Substitutions in an antibody Fv against a Se/S carrier protein-like domain

The target was the Se/S carrier protein-like domain-containing protein from Eubacteriales, or possibly one domain of it: MNFFVINAKSMTQAEKARLYLARSGIKSVVMRTTGRSGCTFSLKIFGEKGTVCPLLSRVGISCDIPR

The starting Fv, with VH and VL each numbered sequentially, was: VH: QVQLVQSGAEVKKPGASVKVSCKASGYTFTNNDINWVRQATGQGLEWMGGMEPEEGLTGYAQKFQGRVTMTTNTAISTAYMELSSLRSEDTAVYYCVRSVVYQRSGSLINFFDPWGQGTLVTVSS VL: QSVLTQPPSASGTPGQRVTISCSGSSSNIGRESVSWYQQLPGTAPKLLIYSNNKRPSGVPDRFSGSKSGTSASLAIGGLQSEDEADYYCAALDSSLNTYEVFGGGTRLTVL

Backbone model:
Amino acid sequence: MNFFVINAKSMTQAEKARLYLARSGIKSVVMRTTGRSGCTFSLKIFGEKGTVCPLLSRVGISCDIPR
Amino acid sequence: QVQLVQSGAEVKKPGASVKVSCKASGYTFTNNDINWVRQATGQGLEWMGGMEPEEGLTGYAQKFQGRVTMTTNTAISTAYMELSSLRSEDTAVYYCVRSVVYQRSGSLINFFDPWGQGTLVTVSS
Amino acid sequence: QSVLTQPPSASGTPGQRVTISCSGSSSNIGRESVSWYQQLPGTAPKLLIYSNNKRPSGVPDRFSGSKSGTSASLAIGGLQSEDEADYYCAALDSSLNTYEVFGGGTRLTVL
């Protein structure tokens, strides 16, 4: 199963994106990671970046890929 | 059965704003995005932006960033598009349209159905 | 210039088969499903084909769609006078500033 990860500014933003994708049958998981500046949030999305990111952009969700 | 009914034609002066409404019926309004697409006379279709009504997400085409606002009132199943600082080149028919998106066999299906009847906005001096 | 390229016009006689091409790239048609819209004179567009080749209820089977690589095609068999309309292809596009893109439209004339 192919996946990619995008950064989220907050738990709320990540959950909104997850719920939006779930409406279309696209599975995703919100993740919390600990970094030097505290907790960060990301969304693991099961699908192809080139396919899902245009859908996200259409409703204003940026595909901000972690480094 | 699924239907989008838009507000009537508008005549505006340059510099004014217009707000077009789009009332949905025949489906659960929050299950799908509403998109706005315009068509100048004798021209093609141009996507302006999309609105997800459950979470309040909006995305705008770069050309319209700063001039367009898309909102909804979910209690009455109605979407709105407001375009400000109108110019003569904004004269067009404005359509609301529902997008249907789902994943099947690893492919993302995406299409527009139905379209509203269109709202003519004329911008003239 | 549209991201998806269609011929600006096409023509045929009643009973003929005509095709309308839609040329894109790996960032749209090469990855995304294609839909087609029919716009009769003075009316709103109507969904004609989705998922590359599927017809919604009420669309006659003389309309068919196909996709190969980065190009899509709409075929209309048994051409009728009521098929005179503008036809648009559409797909999501994954390039920078990604969103829904339409072809420039093809005006079909039935001679």

Every structure and binding outcome described here came from computational prediction, with nothing measured.

The first design put phenylalanine in place of VH Gly50 and was predicted to bind far worse than the starting Fv, which served as the reference. This CDR-H2 glycine only grazed target Arg58, and the variant could not be placed reliably on the target. There was probably no room for a ring.

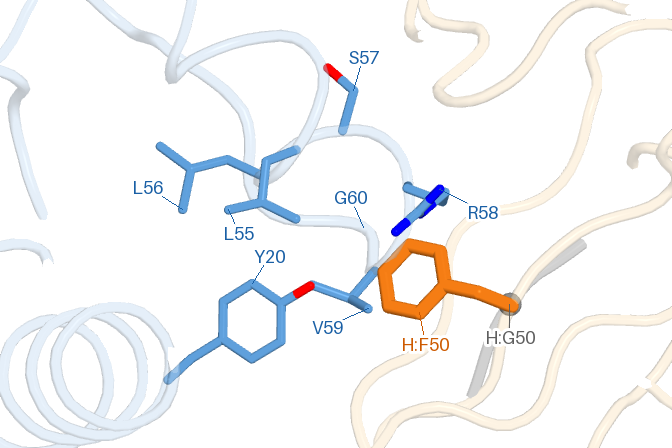
Phenylalanine (orange) in place of VH Gly50 (gray), overlaid on the reference pose, with target Tyr20 and Leu55 through Gly60 (blue). Only one of the repeated predictions is pictured each time, with dashes for its possible hydrogen bonds; the discussion ignores those that don't recur across predictions.

Tyrosines in place of VH Gly59 and VH Phe112 made the next design far inferior by the score. The glycine had lain lightly against target Ser57 through Gly60, and the phenylalanine had brushed target Arg58. No dependable complex emerged, and this design alone could not separate the two effects.

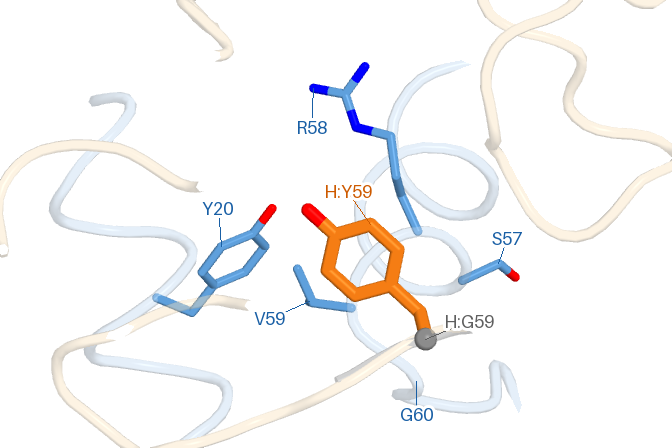
Tyrosine in place of VH Gly59, overlaid on the reference pose, with target Tyr20 and Ser57 through Gly60.

With glutamate in place of VH Asn110 and leucine in place of VL Thr98, the Fv was predicted to bind worse. The asparagine had hydrogen-bonded to target Arg58, while the threonine skimmed target Pro54 and Ser57. An acid might seem a natural partner for arginine, but the new pose was too uncertain to show any pairing.

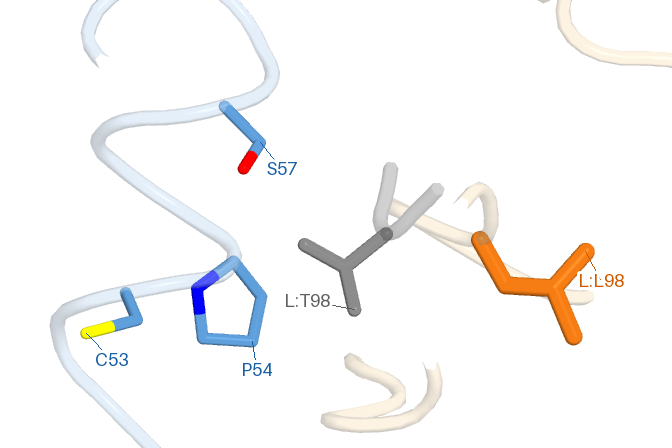
Leucine in place of VL Thr98, with target Cys53, Pro54 and Ser57.

Tyrosine in place of VH Gly59, now alone, was far inferior by the score. Again the binding mode was unresolved, so this substitution sufficed to do the damage. Glycine's lack of a side chain likely let CDR-H2 approach target Ser57 through Gly60.

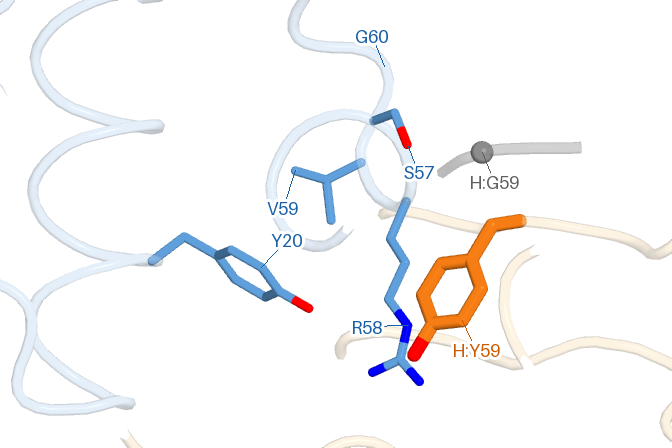
Tyrosine in place of VH Gly59, with target Tyr20 and Ser57 through Gly60.

A design with isoleucine in place of VH Thr58 was predicted to bind better and became the reference. Threonine had made backbone-to-backbone hydrogen bonds with target Val59 and Gly60, and isoleucine kept only the link to Val59. Both residues are beta-branched and suit an extended backbone, but the contacts did not explain the gain.

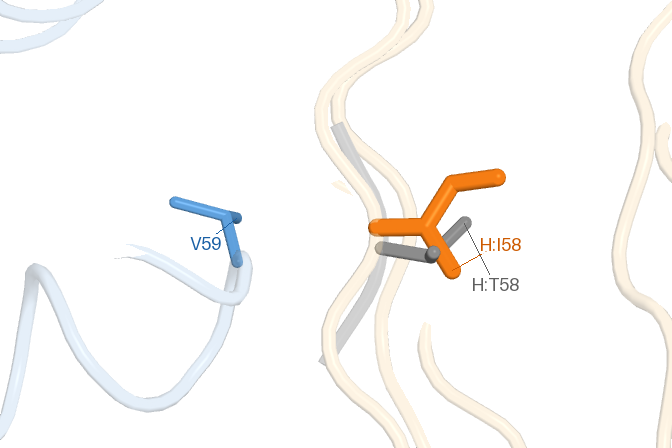
Isoleucine in place of VH Thr58, with target Val59.

Isoleucine in place of VH Val101 proved far inferior by the score. Either side chain rested against target Ser24 and Leu55, so the contacts offered no clear cause. Possibly this CDR-H3 site was too snug for another carbon.

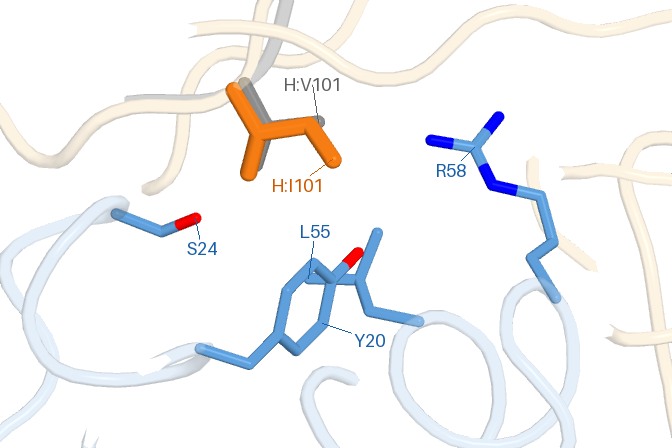
Isoleucine in place of VH Val101, with target Tyr20, Ser24, Leu55 and Arg58.

Leucine in place of VH Val101, with glycine in place of VL Thr98, gave worse predicted binding. Leucine retained valine's partners, and glycine made only glancing contacts. VH Leu108 and VL Leu92 even gained packing against target Leu55. A size limit at VH position 101 would fit, although glycine could also have loosened CDR-L3.

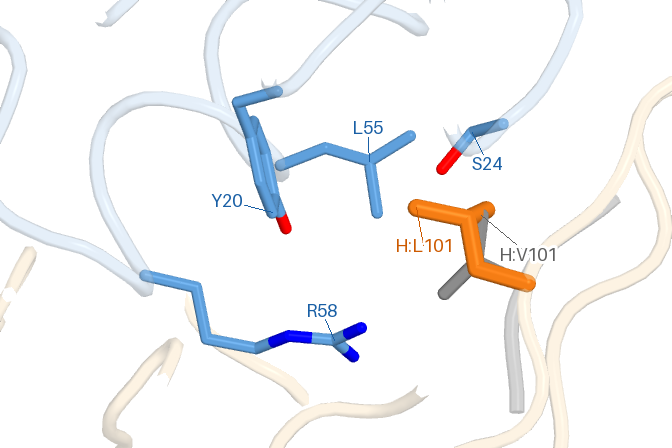
Leucine in place of VH Val101, with target Tyr20, Ser24, Leu55 and Arg58.

Next came aspartate in place of VH Thr30 and phenylalanine in place of VL Asp93, a design far inferior by the score. The positions stayed in marginal contact with target Arg23 and Pro54, respectively. Elsewhere, VH Val101 lost its packing against target Ser24 and VH Leu108 settled against target Leu55, suggesting an indirect effect on the loops.

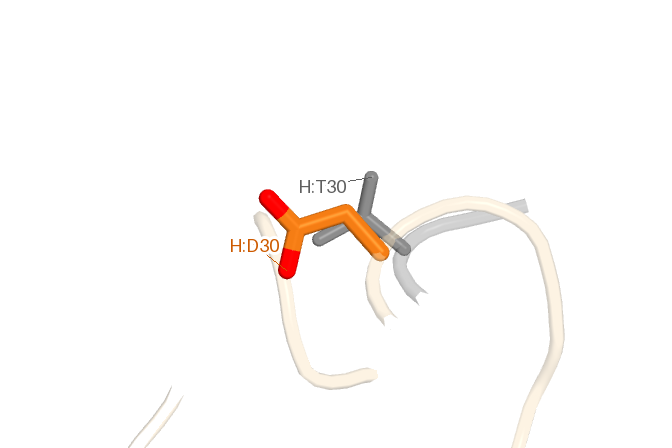
Aspartate in place of VH Thr30, with no target residue near enough to draw.

With tryptophan in place of VH Ser99, the Fv was predicted to bind far worse. The serine had sat just within reach of target Arg58, and the variant had no trustworthy pose. The large indole probably crowded the space around that arginine.

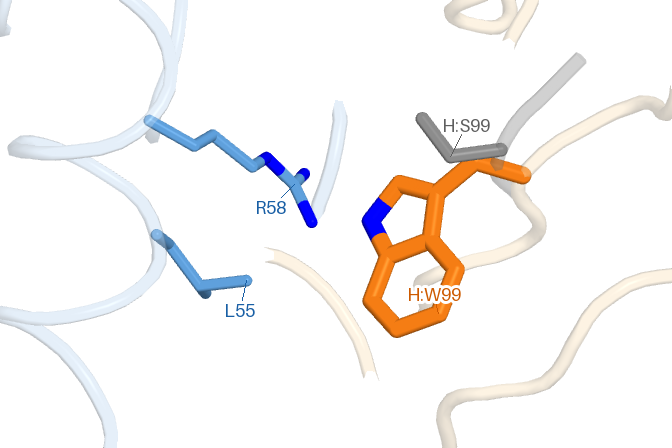
Tryptophan in place of VH Ser99, with target Leu55 and Arg58.

Aspartate in place of VL Tyr99 was inferior by the score. It traded packing against target Arg58 for a hydrogen bond to target Ser57, while VH Val101 lost its packing against target Ser24. The new bond apparently did not repay those losses.

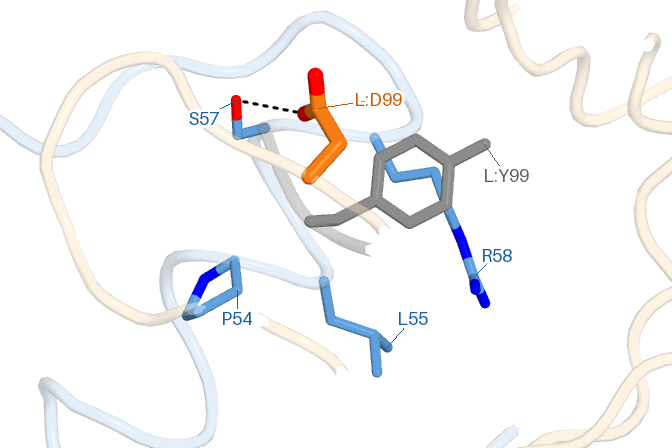
Aspartate in place of VL Tyr99, with target Pro54, Leu55, Ser57 and Arg58.

Combining leucine in place of VH Gly59 with valine in place of VL Tyr99 led to far worse predicted binding. The ring that had leaned on target Arg58 was gone, and no convincing complex formed. Crowding at VH position 59 was again plausible, though the valine may have contributed.

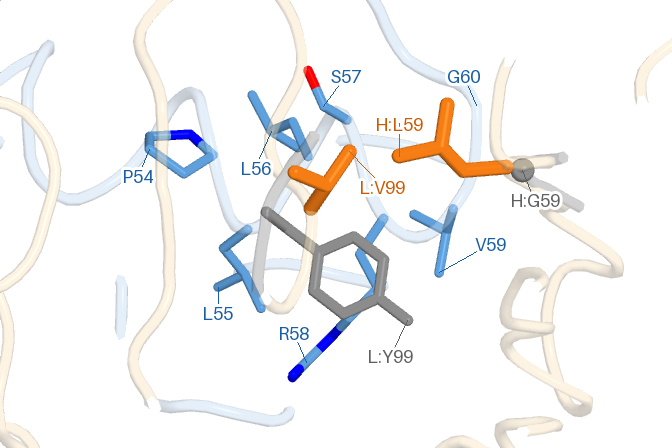
Leucine in place of VH Gly59 and valine in place of VL Tyr99, overlaid on the reference pose, with target Pro54 through Gly60.

Glutamine in place of VL Glu32 and serine in place of VL Tyr99 made a design far superior by the score, and both entered the reference. Where glutamate had hardly reached target Gly50 and Thr51, glutamine hydrogen-bonded to their backbone and packed against the threonine. Its amide can donate hydrogen bonds, which a carboxylate cannot. Serine bonded to target Ser57, as aspartate had, but also kept the packing against target Arg58 and bonded to its backbone. VL Leu92 added packing against target Leu55. Neutral polar groups seemed to suit this helix, though neither substitution was tested alone.

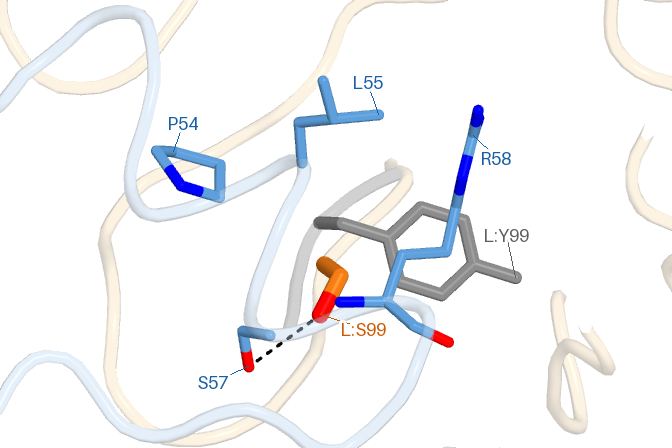
Serine in place of VL Tyr99, with target Pro54, Leu55, Ser57 and Arg58.

The design with alanine in place of VH Ser99 and lysine in place of VH Ser107 was predicted to bind better and took over as the reference. Alanine gave up a hydrogen bond that serine had made to target Arg58 in the preceding reference, and VL Ser94 lost packing against target Pro54. Neither residue at VH position 107 engaged the target steadily, so the contacts left the improvement unexplained.

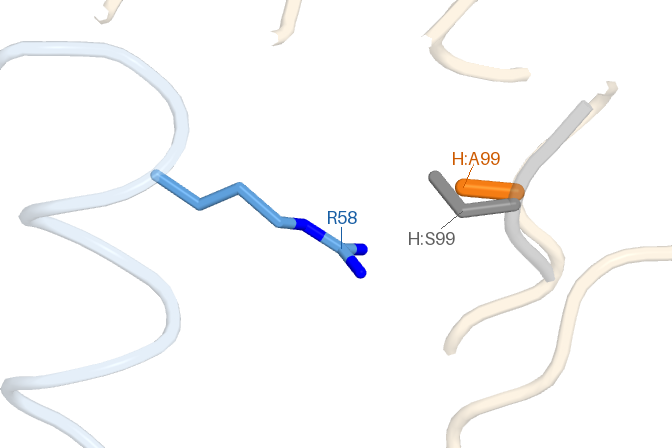
Alanine in place of VH Ser99, with target Arg58.

Methionine in place of VH Asp33, together with leucine in place of VH Gln103, was inferior by the score. Methionine packed against target Tyr20, Arg58 and Val59 but lacked aspartate's hydrogen bond to the tyrosine and salt bridge to target Arg23. Leucine kept the backbone bond to target Ser24 and added packing against target Gly25. VH Glu55 picked up a salt bridge to target Arg23, while VH Asn31 and VH Ile58 lost their backbone hydrogen bonds. Disruption of this polar network was the likeliest cost.

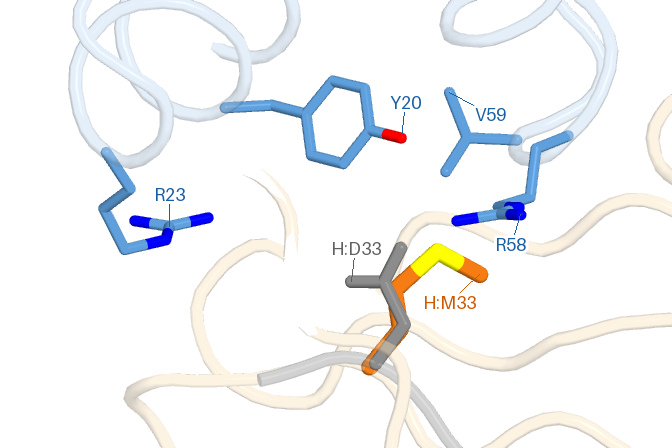
Methionine in place of VH Asp33, with target Tyr20, Arg23, Arg58 and Val59.

Histidine in place of VH Phe112 and lysine in place of VL Glu100 yielded a design predicted to bind worse. Histidine, like phenylalanine, scarcely met target Arg58. Lysine lost glutamate's salt bridge to that arginine and found no steady partner, as might be expected between like charges. Either substitution could have contributed.

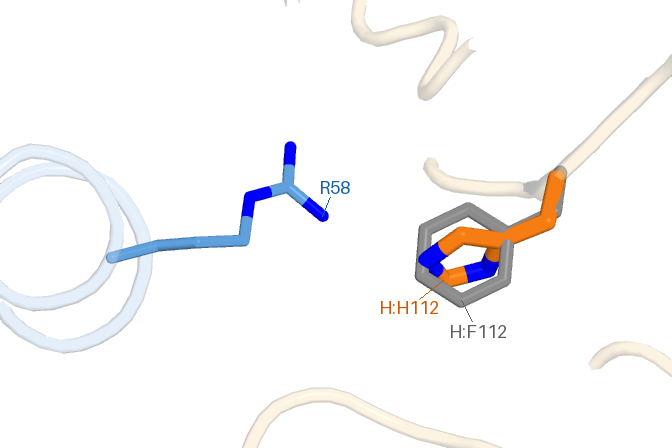
Histidine in place of VH Phe112, with target Arg58.

Valine in place of VH Ile58 plus isoleucine in place of VL Leu92 was inferior by the score. Valine restored the backbone bond to target Gly60. In VL, leucine had spanned target Pro54, Leu55 and Arg58, whereas isoleucine packed against only the proline. Branching nearer the backbone may have fitted the helix less well, though VH Glu55 also lost its backbone bond to target Lys16.

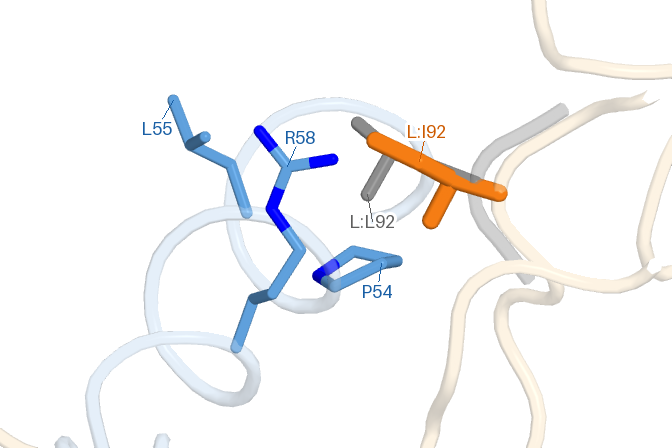
Isoleucine in place of VL Leu92, with target Pro54, Leu55 and Arg58.

With tryptophan in place of VH Glu55 and tyrosine in place of VL Glu100, predicted binding was about the same, and the reference stood. Tryptophan kept the contacts with target Lys16 and spread onto target Leu19 and Tyr20, while tyrosine forfeited the salt bridge to target Arg58. A gain and a loss may have cancelled.

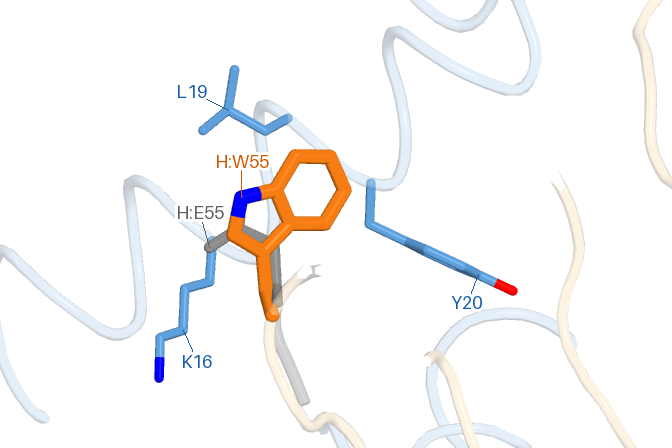
Tryptophan in place of VH Glu55, with target Lys16, Leu19 and Tyr20.

The best design overall carried VH Ile58, Ala99 and Lys107 with VL Gln32 and Ser99. It had a confidently modelled interface and was predicted to bind far better than the starting Fv.

Its sequence was: VH: QVQLVQSGAEVKKPGASVKVSCKASGYTFTNNDINWVRQATGQGLEWMGGMEPEEGLIGYAQKFQGRVTMTTNTAISTAYMELSSLRSEDTAVYYCVRAVVYQRSGKLINFFDPWGQGTLVTVSS VL: QSVLTQPPSASGTPGQRVTISCSGSSSNIGRQSVSWYQQLPGTAPKLLIYSNNKRPSGVPDRFSGSKSGTSASLAIGGLQSEDEADYYCAALDSSLNTSEVFGGGTRLTVL

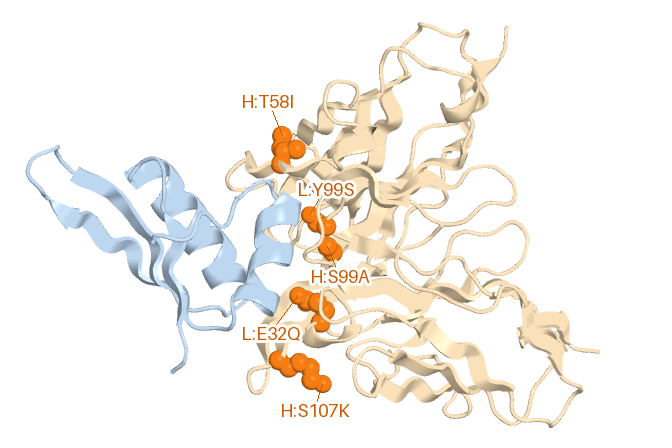
The final complex, with the target pale blue, the Fv pale orange and the substituted side chains as orange spheres.

Taken together, the predictions favored a binder that surrounded target Arg58 without crowding it. VL Glu100 supplied the opposite charge, VH Asn110 a hydrogen bond, and VH Trp47 and VL Leu92 the packing. Along the same helix, neutral hydrogen-bonding residues were favored as a pair at VL positions 32 and 99. Target Tyr20 and Arg23 were met by the acids VH Asp33 and Glu52, while aliphatic side chains covered the nonpolar surface, with VH Leu57 against target Val59 and Ile61, and VH Val101 and Leu108 against target Leu55.

The predictions also favored keeping glycine at VH positions 50 and 59, a small residue at VH position 99, isoleucine at VH position 58 and valine at VH position 101. Added bulk at VH positions 50, 59, 99 and 101 was the clearest thing to avoid. On the weaker evidence of paired substitutions, they also argued against removing the acid at VH position 33, reversing the charge at VL position 100 or altering the branching at VL position 92.